Researcher: The target is a bacterial DUF59 domain-containing protein: MALTQEQETQIRERLMTVYDPELGIDIINLGLVYGIDRDDEGNVLITMTLTSPGCPIGPMLEEMIRDRLSELPFVKETYVQLVWQPRWDPRVHCSEEAKLALGIWE

The starting nanobody, numbered sequentially along its chain, is: QVQLVESGGGLVQAEGSLRLSCLVSGDVSFDGIMGWYRQAPGKQREFVARIFHSDNPKYADSVRGRFTISKDNSKKTLYLQMGSLQPEDTAVYYCRLLSRGQYWGQGTQVTVSS

Modeller: All structures and outcomes here are computed predictions, and none comes from an experiment.

Researcher: The first variant changes the binder's F to T at position 52 and R to V at position 100. What happens?

Modeller: The pair is predicted to be very harmful. F52, in CDR2, rests against target L45, Y79, V80 and Q81. R100, in CDR3, lies against target Y34 and hydrogen-bonds through its backbone to target D37. The variant has no reliable pose, and either mutation could be responsible.

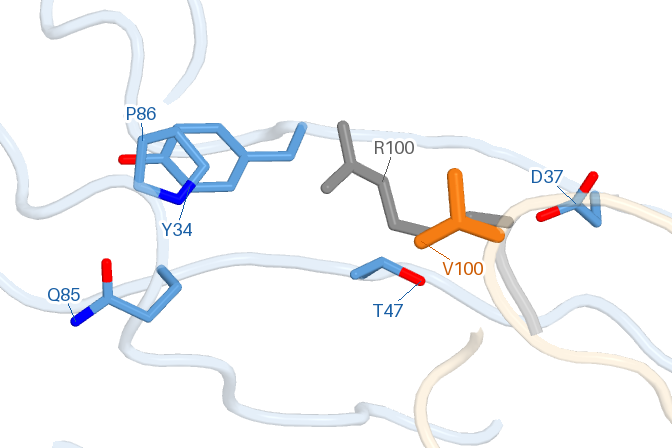
R to V at position 100, overlaid on the earlier pose near target Y34 and D37, with the old side chain gray, the new one orange and target residues blue. Here and below, any dashes link polar atoms that lie close in one sampled model; the text counts only contacts that most of the models share.

Researcher: What about R to I at position 50 with R to L at position 100?

Modeller: That is predicted to be strongly deleterious, leaving the docking uncertain. R50, in CDR2, forms a salt bridge with target E41 and a hydrogen bond to target Y79. Isoleucine can supply neither, though the change at 100 may also contribute.

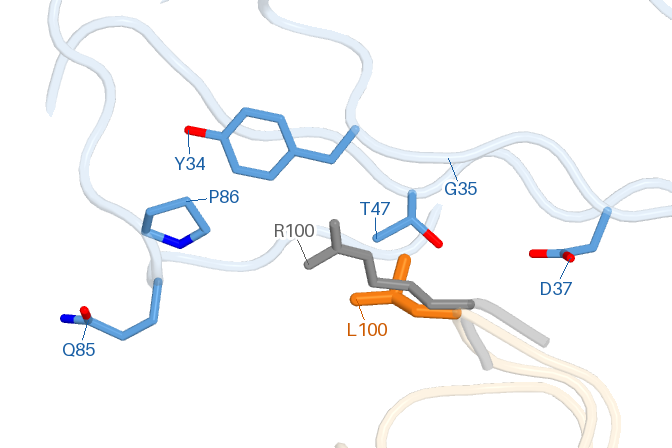
R to L at position 100, overlaid on the earlier pose near target Y34 and D37.

Researcher: And L to I at position 98 with G to Q at position 101?

Modeller: These CDR3 mutations are predicted to be very harmful together. Both original residues meet target D37, L98 by packing and G101 through a backbone hydrogen bond. Branching near the backbone and replacing a flexible glycine might distort the loop, but no dependable structure shows this.

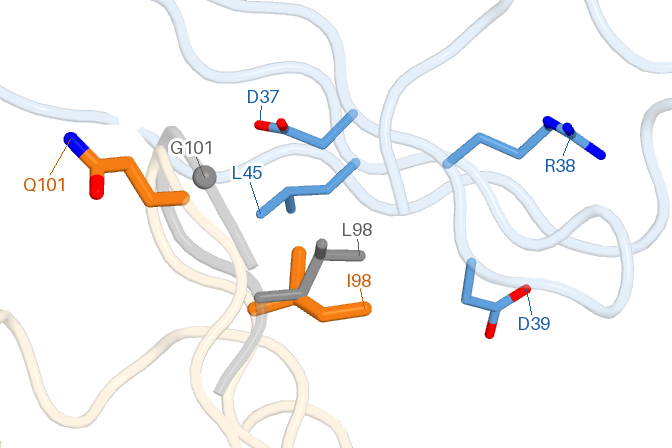
L to I at position 98 and G to Q at position 101, near target D37 and L45.

Researcher: How does R to Q at position 50 fare with R to E at position 96?

Modeller: It is predicted to be highly deleterious, with no settled pose. The binder loses R50's pairing with target E41 and the salt bridge from R96, in CDR3, to target D39. A glutamate facing that aspartate may add repulsion.

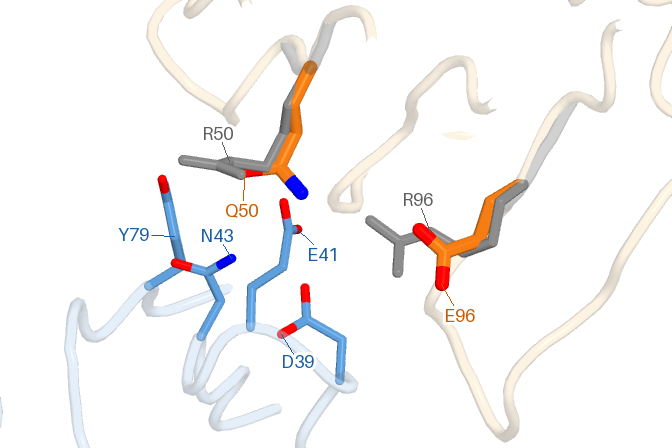
R to Q at position 50 and R to E at position 96, overlaid on the earlier pose near target D39, E41 and Y79.

Researcher: What does F to Y at position 52 do alone?

Modeller: Even this is predicted to be very harmful. Tyrosine adds only a hydroxyl, yet the binder no longer docks convincingly. I infer that the ring's seat on target L45, Y79, V80 and Q81 poorly accommodates an extra polar group.

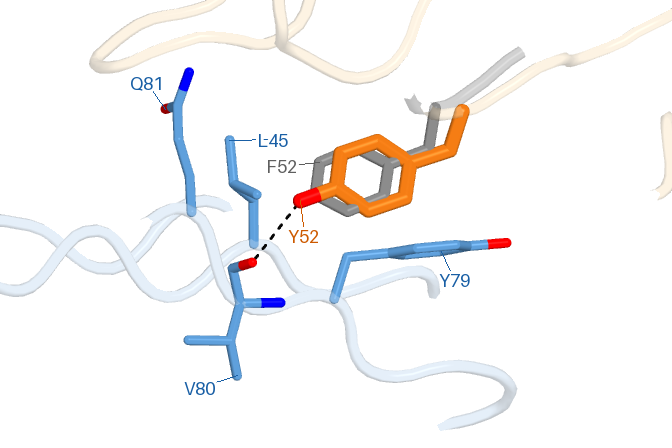
F to Y at position 52, near target L45, Y79, V80 and Q81.

Researcher: Take F to V at position 52 with R to K at position 100.

Modeller: The combination is predicted to be strongly deleterious and gives no trustworthy pose. Lysine keeps the charge, while valine probably covers too little of the patch around target L45 and Y79. Their effects cannot be separated.

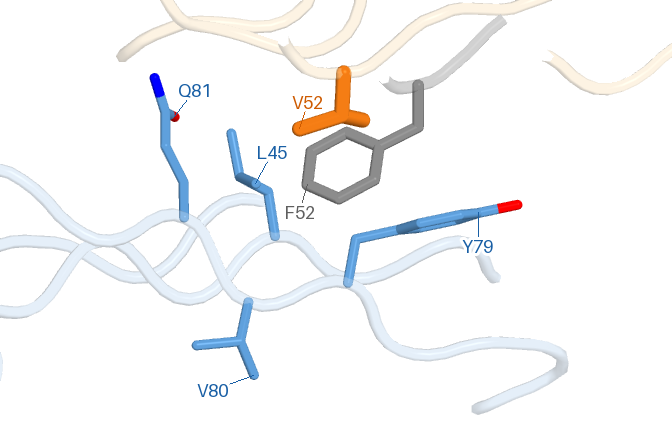
F to V at position 52, near target L45, Y79, V80 and Q81.

Researcher: What about R to S at position 96 and G to L at position 101?

Modeller: This variant is predicted to be neutral, so the template stays. The salt bridge to target D39 disappears, and L101 merely grazes target M1. Binder S29 loses its hydrogen bond to target Q81, and R100 swaps its backbone bond to target D37 for a salt bridge. Binder L98 gains packing on target R38, and binder Q102 on target D39. The gains may offset the losses.

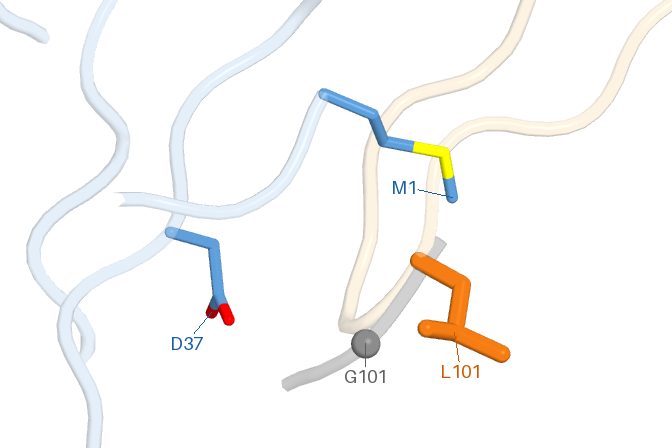
G to L at position 101, near target M1 and D37.

Researcher: And R to E at position 50 with L to Y at position 98?

Modeller: They are predicted to be very harmful, and the pose becomes uncertain. Glutamate could repel target E41, which R50 attracts, while tyrosine could crowd the spot where L98 meets target D37.

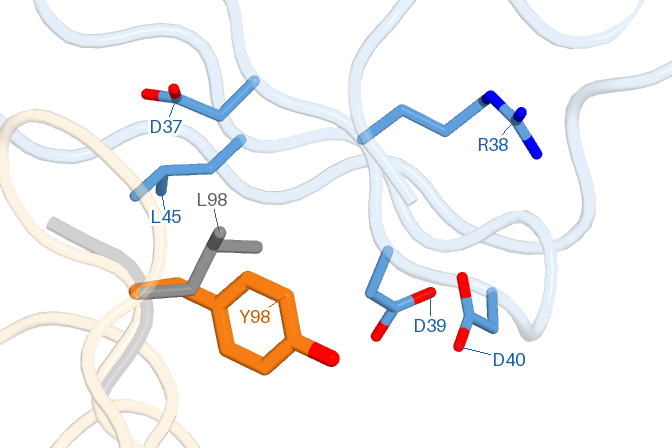
L to Y at position 98, overlaid on the earlier pose near target D37, R38 and D39.

Researcher: How about F to E at position 52 with G to R at position 101?

Modeller: This is predicted to be highly deleterious, without a credible complex. A charge replaces the ring on target L45 and Y79, plausibly a costly exchange. Arginine's effect on the backbone bond to target D37 is unknown.

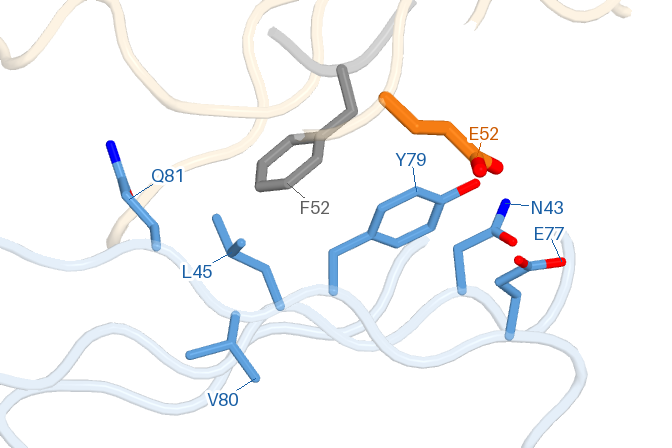
F to E at position 52, overlaid on the earlier pose near target L45, E77 and Y79.

Researcher: Consider F to N at position 52 with L to I at position 98.

Modeller: The pairing is predicted to be very harmful, with no clear docking. Small, polar asparagine seems a poor substitute for the ring on target L45 and Y79, and isoleucine may alter the packing on target D37.

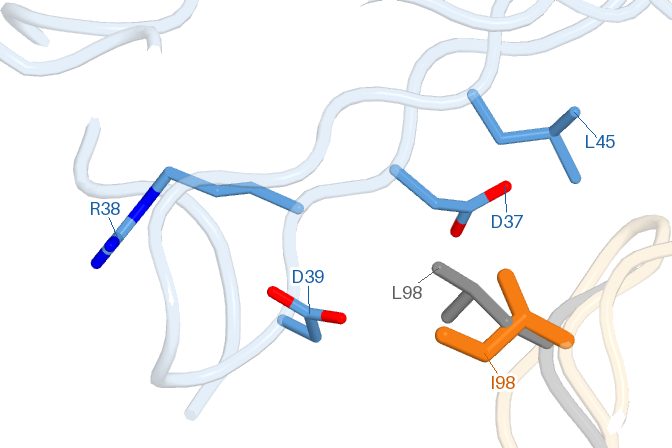
L to I at position 98, overlaid on the earlier pose near target D37 and L45.

Researcher: What of S to K at position 99 and G to H at position 101?

Modeller: Together they are predicted to be strongly deleterious. S99, in CDR3, only brushes target L45 and Q81, while G101 bonds to target D37. With no reliable new pose, the contacts do not explain the drop.

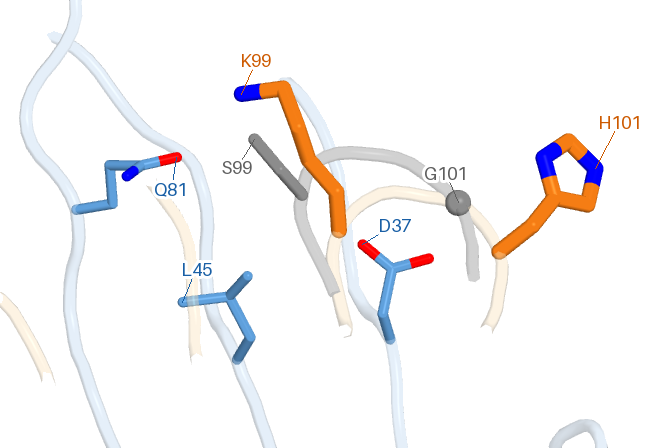
S to K at position 99 and G to H at position 101, near target D37, L45 and Q81.

Researcher: And I to E at position 33 with L to Y at position 98?

Modeller: That variant is predicted to be very harmful, its placement unresolved. I33, in CDR1, sits against target L45 and Y79, where a charge would probably be unwelcome. Tyrosine's bulk beside target D37 could also matter.

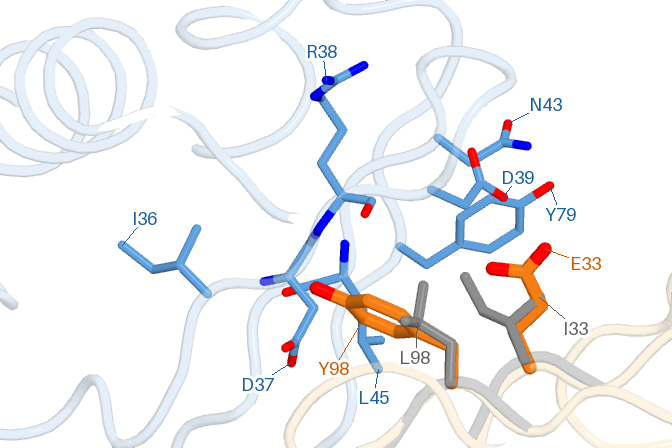
I to E at position 33 and L to Y at position 98, overlaid on the earlier pose near target D37, L45 and Y79.

Researcher: What does I to F at position 33 do?

Modeller: It is predicted to be highly deleterious, yielding no dependable pose. Phenylalanine is still hydrophobic, so size or shape is the likely problem beside target L45 and Y79.

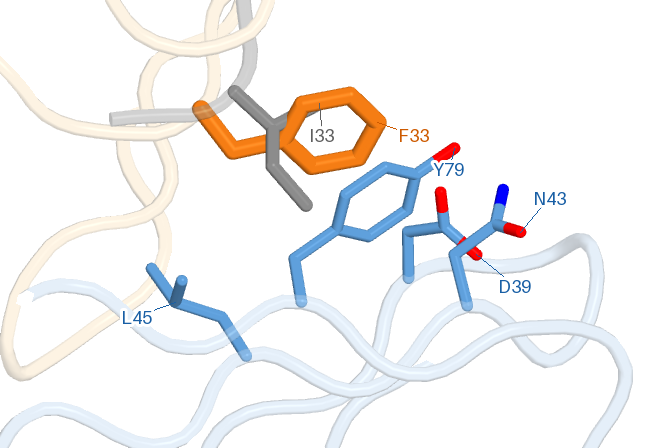
I to F at position 33, near target N43, L45 and Y79.

Researcher: And I to L at position 33?

Modeller: This mutation is predicted to be beneficial, and the variant becomes the template. L33 keeps the packing on target Y79 but not on target L45. The gain may come from better shape, since leucine has isoleucine's size with its branch farther out.

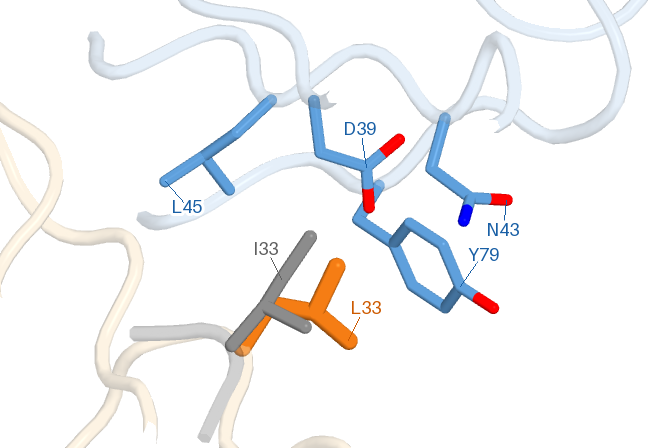
I to L at position 33, near target N43, L45 and Y79.

Researcher: On that template, what about R to H at position 96 with L to F at position 98?

Modeller: The pair is predicted to be very harmful, with no convincing pose. Mostly uncharged histidine is a weaker partner for target D39, although serine was tolerated there in another pairing. Phenylalanine may overfill L98's place against target D37 and L45.

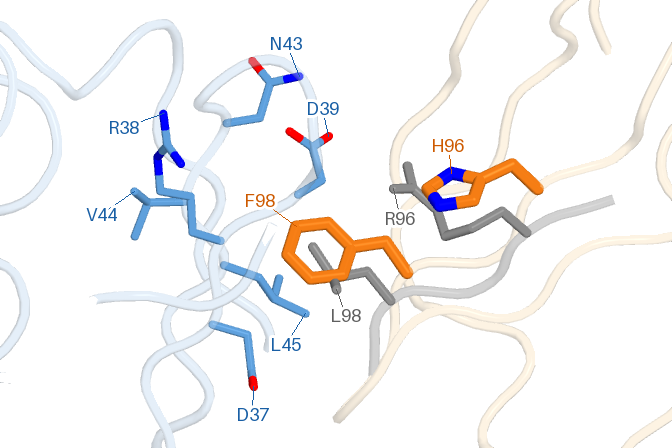
R to H at position 96 and L to F at position 98, near target D37, D39 and L45.

Researcher: How do M to L at position 34 and N to R at position 56 fare?

Modeller: They are predicted to be helpful, and both join the template. Neither position, in CDR1 and CDR2 respectively, contacts the target steadily before or after. Binder L33 gains packing on target N43, suggesting an indirect effect that cannot be assigned to either mutation.

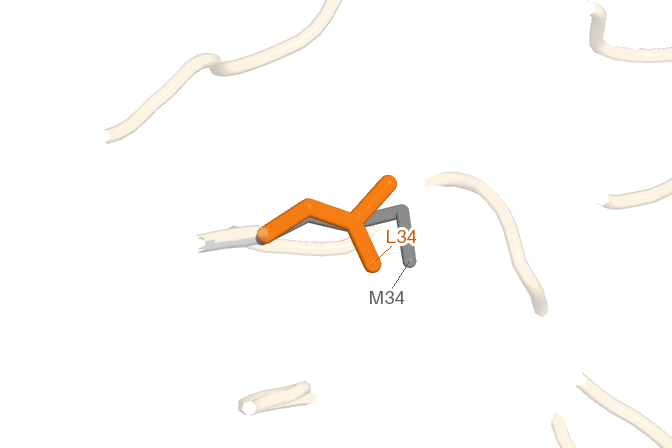
M to L at position 34, with no target residue close enough to draw.

Researcher: And H to N at position 53 with S to R at position 99?

Modeller: This pair is predicted to be beneficial and is carried forward. Position 53, in CDR2, still just grazes target Q81. R99 lightly touches target D37 and L45, as serine did, and trades target Q81 for T47 and V83. Binder G32 takes over a backbone hydrogen bond to target Q81 from binder D31, which now packs there. Binder L98 leaves target L45, and binder R100 loses a bond to target Y34's backbone. No single change clearly explains the gain.

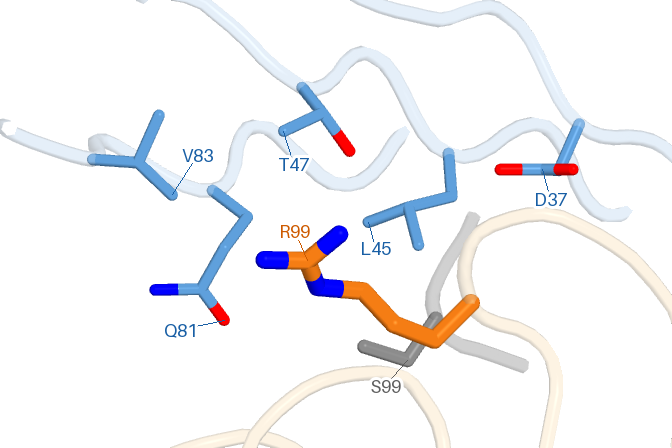
S to R at position 99, near target D37, L45, T47 and V83.

Researcher: What about R to G at position 100?

Modeller: It is predicted to be helpful and enters the template. The backbone hydrogen bond to target D37 survives, so arginine's side chain appears dispensable, and glycine may let the loop settle more easily. The gain comes despite binder R50 losing its salt bridge to target E41.

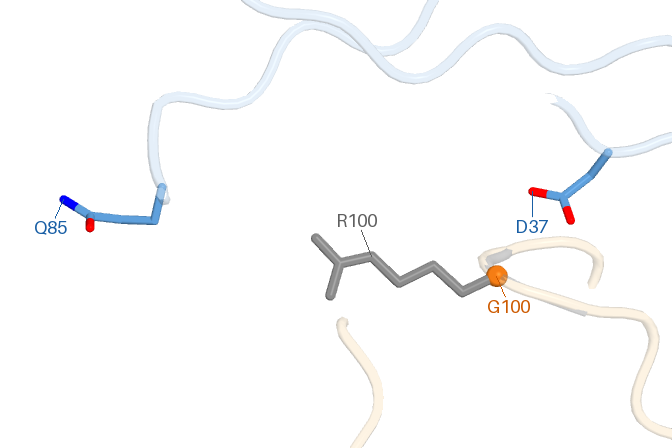
R to G at position 100, near target D37 and Q85.

Researcher: Which design is best overall?

Modeller: The current template, carrying L33, L34, N53, R56, R99 and G100, is predicted to be far better than the start and has a confidently modelled interface: QVQLVESGGGLVQAEGSLRLSCLVSGDVSFDGLLGWYRQAPGKQREFVARIFNSDRPKYADSVRGRFTISKDNSKKTLYLQMGSLQPEDTAVYYCRLLRGGQYWGQGTQVTVSS

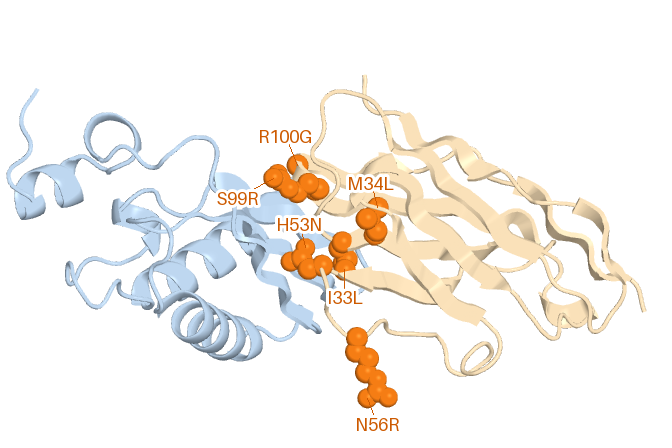
The final complex, with the target pale blue, the binder pale orange and side chains that differ from the start as orange spheres.

Researcher: What does this target want from a binder?

Modeller: The predictions favor nonpolar packing on its strands, ringed by polar contacts. Binder F52 covers target L45, Y79, V80 and Q81, and binder L33 fits against target N43 and Y79. In CDR3, L98 packs on target D37 and R38, R99 packs on target L45, and glycines at 100 and 101 offer backbone hydrogen bonds to target D37.

Around these, binder R50 hydrogen-bonds to target Y79, framework Y37 to target E41, and binder G32 to target Q81. Binder K58 and R96 form salt bridges with target E77 and D39, though the latter seems replaceable.

The predictions argue against even tyrosine at binder position 52, and against phenylalanine at 33. They also discourage replacing binder R50 or L98, or putting acids at 33, 52 or 96, but that evidence comes only from paired mutations.